User: My target is acyl-CoA-binding protein from Pseudomonas: MNELDQRFKRATEIANRDIGFKPEAAVLLRSYALYKQATIGDIEGERPEPDEVVDIAKYAAWEQLEGMSSDEAKQQYVNLVEKTLAE

My starting antibody Fv, numbered sequentially along each chain, is: VH: QVQLKESGPGILQPSQTLSLTCSFSGFSLDFEPNNSSWIRQPSGKGLEWLAHINFFDIKSYNPSLKSRLKISKDTSNNQVFLKITSVDTADTATYYCVQNNFLYWGQGTSVTVSS VL: DIVLTQSPGSLAVSLGQRATISCRASESLVYTGINFLHWYQQKPGQPPKLLIYRASRRASGIPDRFSGSGSRTDFTLTINPVEADDVATYYCQQNVSEPLTFGAGTKLEIK

Folding the sequences together gives this model.
Amino acid sequence: MNELDQRFKRATEIANRDIGFKPEAAVLLRSYALYKQATIGDIEGERPEPDEVVDIAKYAAWEQLEGMSSDEAKQQYVNLVEKTLAE
Amino acid sequence: QVQLKESGPGILQPSQTLSLTCSFSGFSLDFEPNNSSWIRQPSGKGLEWLAHINFFDIKSYNPSLKSRLKISKDTSNNQVFLKITSVDTADTATYYCVQNNFLYWGQGTSVTVSS
Amino acid sequence: DIVLTQSPGSLAVSLGQRATISCRASESLVYTGINFLHWYQQKPGQPPKLLIYRASRRASGIPDRFSGSGSRTDFTLTINPVEADDVATYYCQQNVSEPLTFGAGTKLEIK
């Protein structure tokens, strides 16, 4: 596992479980999209129904990352988590 | 006020599947940032982390138990679940659900696996 | 797995005095300059309650007679002054690495 993969794994573990990690909703949504782009790649699956507000937001955020490489998504995810921890 | 309540079978026999439910009030799993963990404590002993699920369904498990554990949630009903397959007497414990980075703990549900 | 070793296993302290509880980690608990070590209080028949997070920050509603200190591998919970309501078992916990682990606990009693 290379250095970026190790940092990404660590950042994921911290963001999921840290008592002091309390990001605003916009930051959480972006971290979700970066995580999906990093682990799966470009968005898959059907668009959510119009009344599924949270799922619509998740889909839109991930779709905006279409074409971003896994490594770039990992790096941006790590940067976002570490910046949020410092706040 | 956020409140959590665990429910489970109380008593099982070895080899059965333990199913636990955590029900929430004062908080919405659909609309508010959240993360959930399950922790267990055998009588008179320490605490053991079992599993975690975050707002976006990213899951993690204690490696020593990983093959037997499944965590999931039903956000529309404000519930989080844990299943433990193939139980034995070592799984006897009080089981706690824990919310929002270990800030909120349920009162626990006692589970006994009797031979 | 990161092992957290608490000392003492039990402690008896007079009302109004200072109690000191140690937690030593088998590995550094630091990530990005933050110590991921937390302290909990568990009274008999109750779930654990968060006291201190990130080594030294008091959780909401925790009185300032509870304090945490230390870094990397050596951490201390201090209760000063000890009150009757503080009879409980105290646990340290780390979340810098999976699996998340707890110390074995320190039981505090009033003598």

How does it sit?

Reply: All structures and outcomes here are computational predictions from a structural model, plausible but not measured. Both chains meet around the target's loop from N16 to G20. On one side, heavy-chain F56 rests against target L28, Y32 and K58. On the other, light-chain Y31 lies across target helix residues R10, I14, E82 and L85.

User: What happens with heavy-chain F56->Y and N101->W plus light-chain R54->L?

Reply: The calculation disfavors this mutant, so the start remains the baseline. Heavy-chain N101 originally hydrogen-bonds to the backbone of target D18, while light-chain R54 pairs with its charge. Leucine cannot form that salt bridge and tryptophan may crowd the loop, but the mutant's placement is too uncertain to identify a cause.

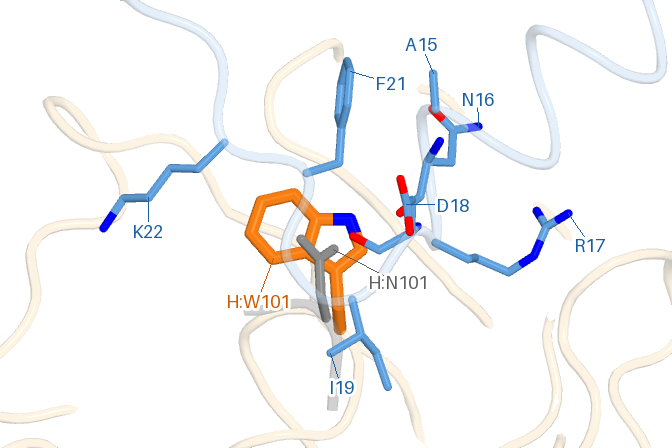
Heavy-chain N101->W near target D18 and I19, with the old side chain gray, the new one orange and target residues blue. Only one of the repeated predictions is pictured each time, with dashes for its possible hydrogen bonds; the text follows the consensus of the predictions, so the two can differ.

User: And heavy-chain N100->G with light-chain F36->L and E98->W?

Reply: The calculation is about indifferent, and the baseline stays. Light-chain L36 keeps target I14 but lets go of D18 and L85. Light-chain W98 gives up a salt bridge to target R17 while removing a negative charge near target E13, effects that may offset each other. Heavy-chain position 100 has no lasting contact either way.

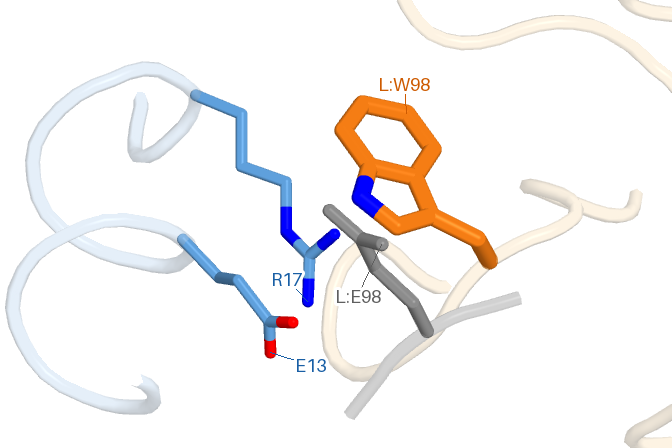
Light-chain E98->W beside target E13 and R17.

User: What about heavy-chain N101->D with light-chain Y31->R and L100->F?

Reply: This mutant is strongly disfavored. It cannot be placed reliably, so only the old contacts offer clues. Like charges may be involved: aspartate goes in next to target D18, and arginine replaces a ring lying against target R10.

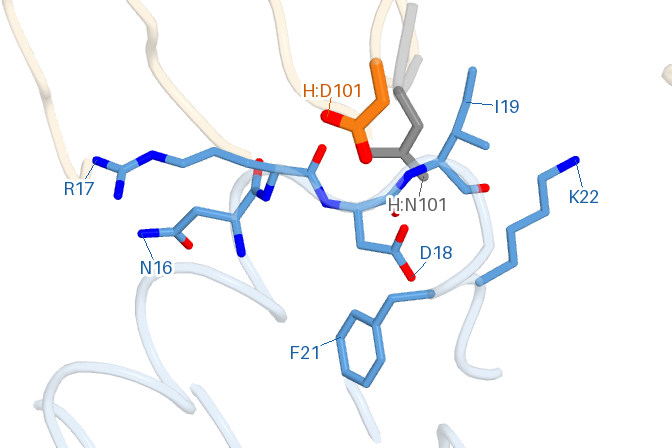
Heavy-chain N101->D with target N16, R17, D18 and I19.

User: How does heavy-chain N54->D fare alone?

Reply: It is favored and becomes the baseline. The hydrogen bond to target N16 disappears, leaving a faint contact. Nearby, heavy-chain F56 gains a backbone hydrogen bond to target K58, and heavy-chain I58 reaches target Y32. The benefit may come from how these neighbors settle.

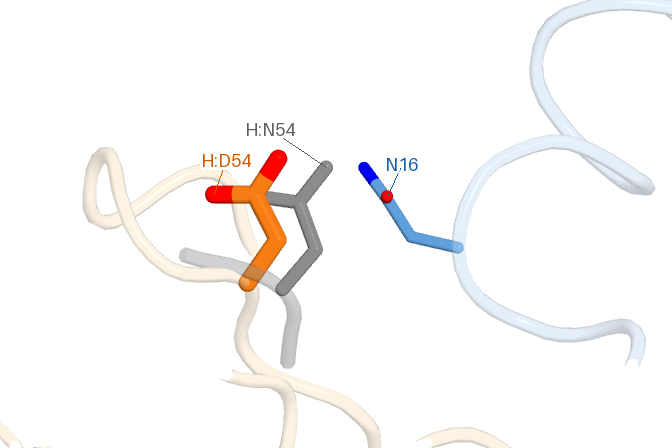
Heavy-chain N54->D beside target N16.

User: What of heavy-chain F55->M and L103->F with light-chain Y53->K?

Reply: The calculation strongly disfavors them. Heavy-chain M55 keeps target L28 but loses V54. Light-chain K53 abandons target I19, which heavy-chain F103 only grazes. Poorer cover of these hydrophobic side chains is a plausible cause.

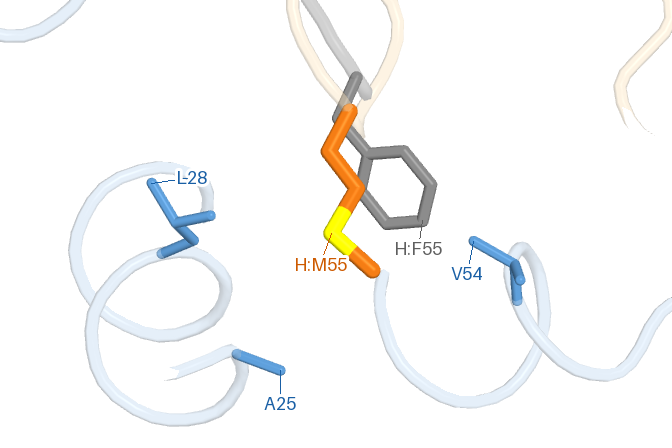
Heavy-chain F55->M with target A25, L28 and V54.

User: And heavy-chain D30->N, F56->L and S60->N?

Reply: This combination is heavily disfavored. Yet L56 retains the phenylalanine's partners, N60 still hydrogen-bonds to target R17, and position 30 stays peripheral. Light-chain E98 loses a backbone hydrogen bond to target E13, but the contacts hardly explain so large a drop.

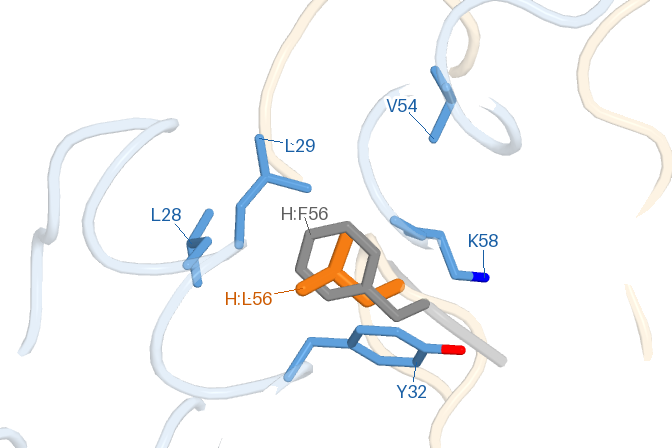
Heavy-chain F56->L among target L28, L29, Y32 and K58.

User: What do heavy-chain F56->V and light-chain N95->K do?

Reply: They are disfavored against the baseline. The shorter valine keeps target Y32 and K58 but loses L28, L29 and the hydrogen bond to K58. Lysine preserves the bond to the backbone of target R17. That suggests lost hydrophobic contact matters, though neither mutation is isolated.

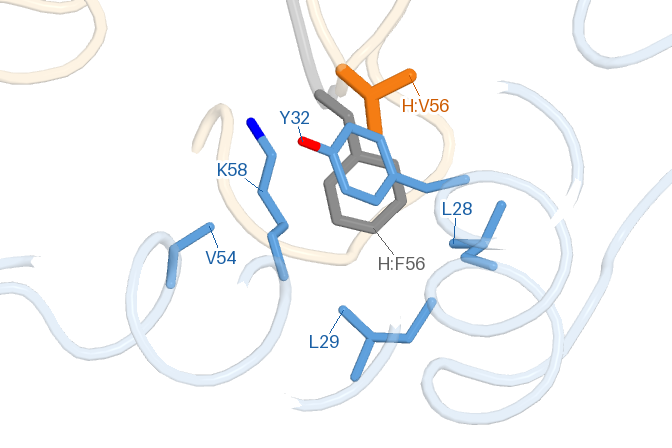
Heavy-chain F56->V with target L28, L29, Y32 and K58.

User: How about heavy-chain F56->T with light-chain T32->F and F36->L?

Reply: The calculation disfavors this mutant by a wide margin. The antibody shifts, and heavy-chain T56 retains only target Y32, probably being too small and polar to replace the ring. Light-chain L36 loses target L85, while light-chain F32 still meets target E82.

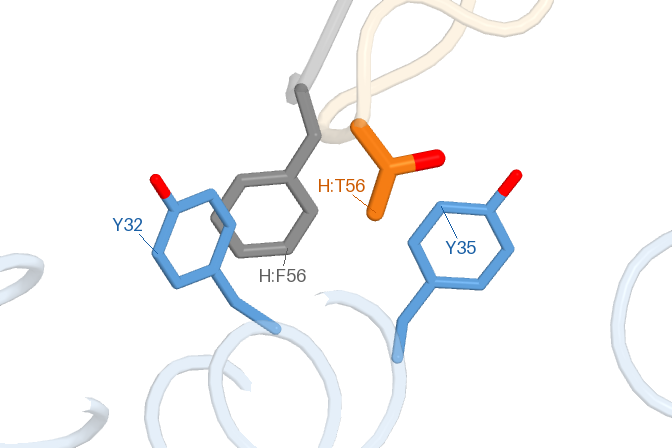
Heavy-chain F56->T near target Y32 and Y35, with the old binder laid onto the new pose.

User: And heavy-chain N35->R with light-chain Y31->T and R54->L?

Reply: These are strongly disfavored, and no dependable arrangement emerges. In the baseline, heavy-chain N35 hydrogen-bonds to the backbone of target N16, light-chain Y31 to target E82, and light-chain R54 forms a salt bridge with target D18. Replacing all three may remove too many anchors.

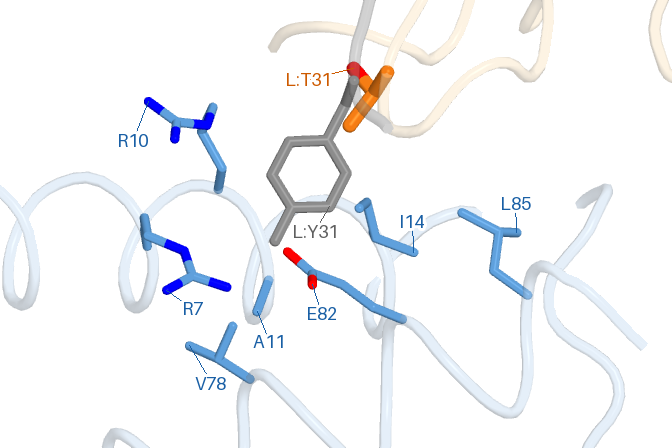
Light-chain Y31->T among target R10, I14, E82 and L85.

User: What about heavy-chain N35->D and L103->E?

Reply: The calculation favors the pair, and both enter the baseline. Where L103 has no stable contact, E103 lies against target I19 and forms a salt bridge with target K22. D35 loses its hydrogen bond to target N16, while heavy-chain D57 gains a salt bridge to target K58. The new charge pairs probably help, though the two mutations cannot be credited separately.

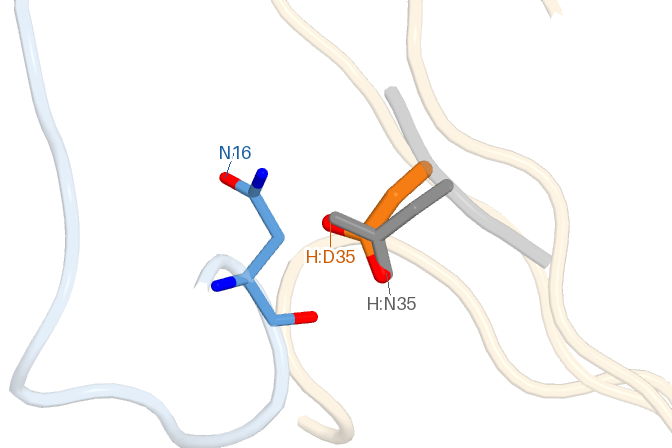
Heavy-chain N35->D beside target N16.

User: What follows from heavy-chain D35->N with light-chain T32->A and N95->V?

Reply: This mutant is favored and takes over as the baseline, restoring heavy-chain N35. Light-chain V95 lies against target R17 and D18 without the asparagine's hydrogen bonds, and light-chain A32 still touches target E82. Heavy-chain N101 regains its bond to the backbone of target D18, although heavy-chain D57 loses its salt bridge. A better fit around the target loop may explain the gain.

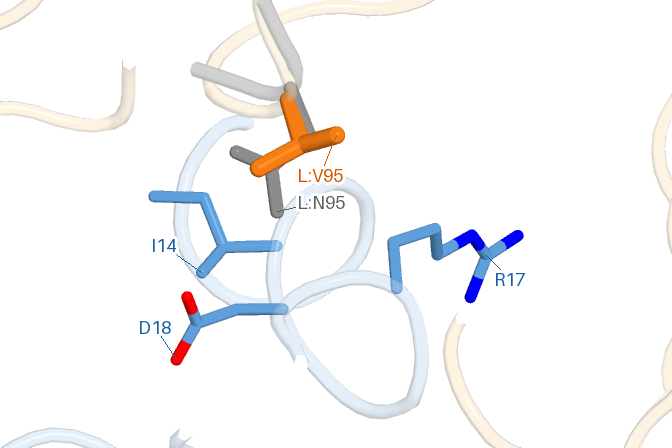
Light-chain N95->V with target I14, R17 and D18.

User: And heavy-chain P33->S alone?

Reply: Serine is disfavored. Proline sits against target A25 and L28, whereas serine holds no contact, and heavy-chain F56 and I58 each lose some contact too. The nonpolar ring probably both covers this helix and steadies the antibody loop.

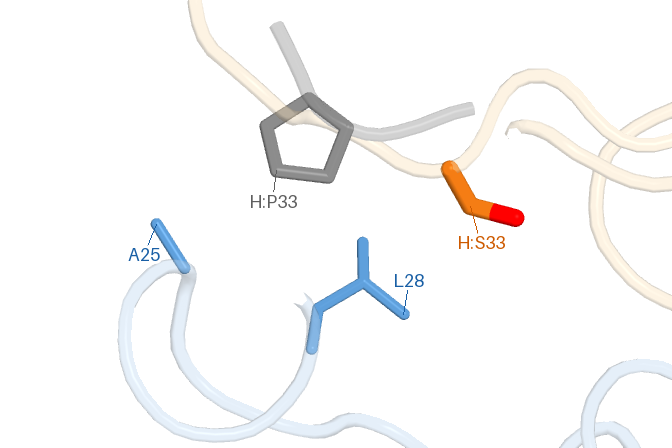
Heavy-chain P33->S beside target A25 and L28.

User: What does heavy-chain D30->Y do?

Reply: It comes out about even and is not carried forward. Aspartate only brushes target V54, while tyrosine lies against V53 and V54 and hydrogen-bonds to their backbones. The contacts do not explain why this brings no benefit.

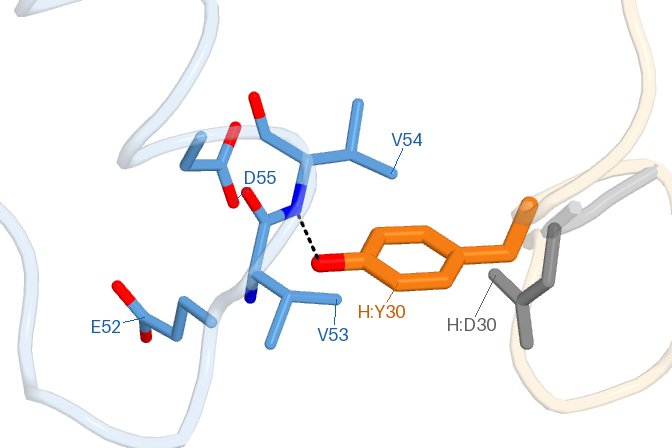
Heavy-chain D30->Y near target V53 and V54.

User: How about heavy-chain F56->L with S60->T?

Reply: The calculation strongly disfavors this pair. L56 touches target Y32 and Y35 but gives up L28, L29, V54 and K58, and T60 loses the hydrogen bond to target R17. Either loss could contribute.

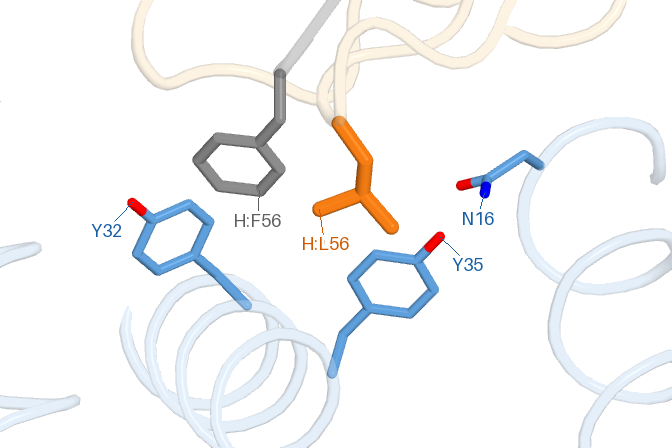
Heavy-chain F56->L near target N16, Y32 and Y35, with the old binder laid onto the new pose.

User: And heavy-chain F55->I with light-chain S97->P?

Reply: They are heavily disfavored. Both positions only skim the target before and after, but heavy-chain P33 loses target A25 and L28, and heavy-chain F56 also loses L28. The harm may be indirect, since branched isoleucine and rigid proline can each reshape a loop.

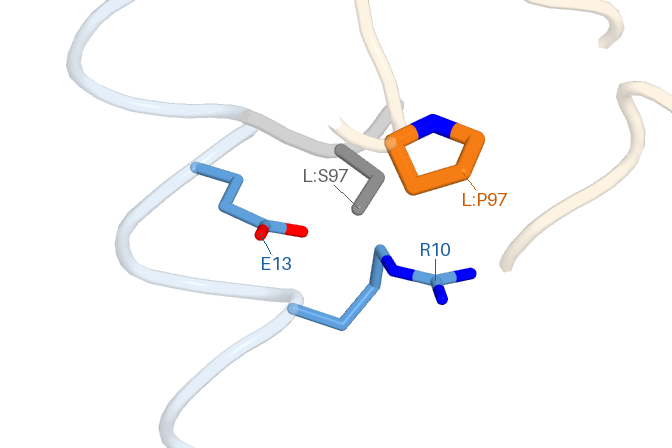
Light-chain S97->P beside target R10 and E13.

User: Which design comes out best overall?

Reply: The one carrying heavy-chain N54->D and L103->E with light-chain T32->A and N95->V. The calculation strongly favors it over the start and is confident of its interface: VH: QVQLKESGPGILQPSQTLSLTCSFSGFSLDFEPNNSSWIRQPSGKGLEWLAHIDFFDIKSYNPSLKSRLKISKDTSNNQVFLKITSVDTADTATYYCVQNNFEYWGQGTSVTVSS VL: DIVLTQSPGSLAVSLGQRATISCRASESLVYAGINFLHWYQQKPGQPPKLLIYRASRRASGIPDRFSGSGSRTDFTLTINPVEADDVATYYCQQVVSEPLTFGAGTKLEIK

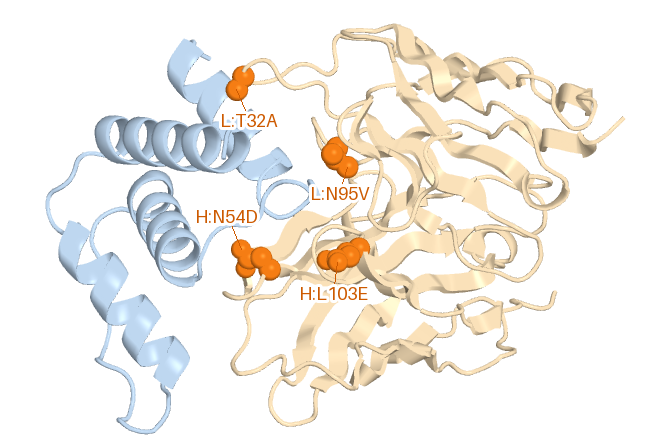
The final complex, with the target pale blue, the binder pale orange and side chains that differ from the start as orange spheres.

User: What does this target want from a binder?

Reply: The predictions favor nonpolar cover for the target's A25, L28, L29 and Y32, supplied by heavy-chain P33 and F56. Every mutant replacing that phenylalanine is disfavored, though each carries other mutations too.

Around the target's loop, they favor complementary charges, with heavy-chain E103 facing K22 and light-chain R54 facing D18. They also favor designs keeping small hydrogen-bonding residues at heavy-chain S60 and N101, and tyrosines at light-chain 31, across the target helices, and 53, against target I19. Aspartate is preferred to asparagine at heavy-chain 54 on its own evidence, while the small nonpolar light-chain A32 and V95 are supported only as part of a group.

The predictions argue against shrinking the hydrophobic anchors, against combinations that put like charges beside target D18 or R10, and against assuming that a lightly contacting loop residue is free to change.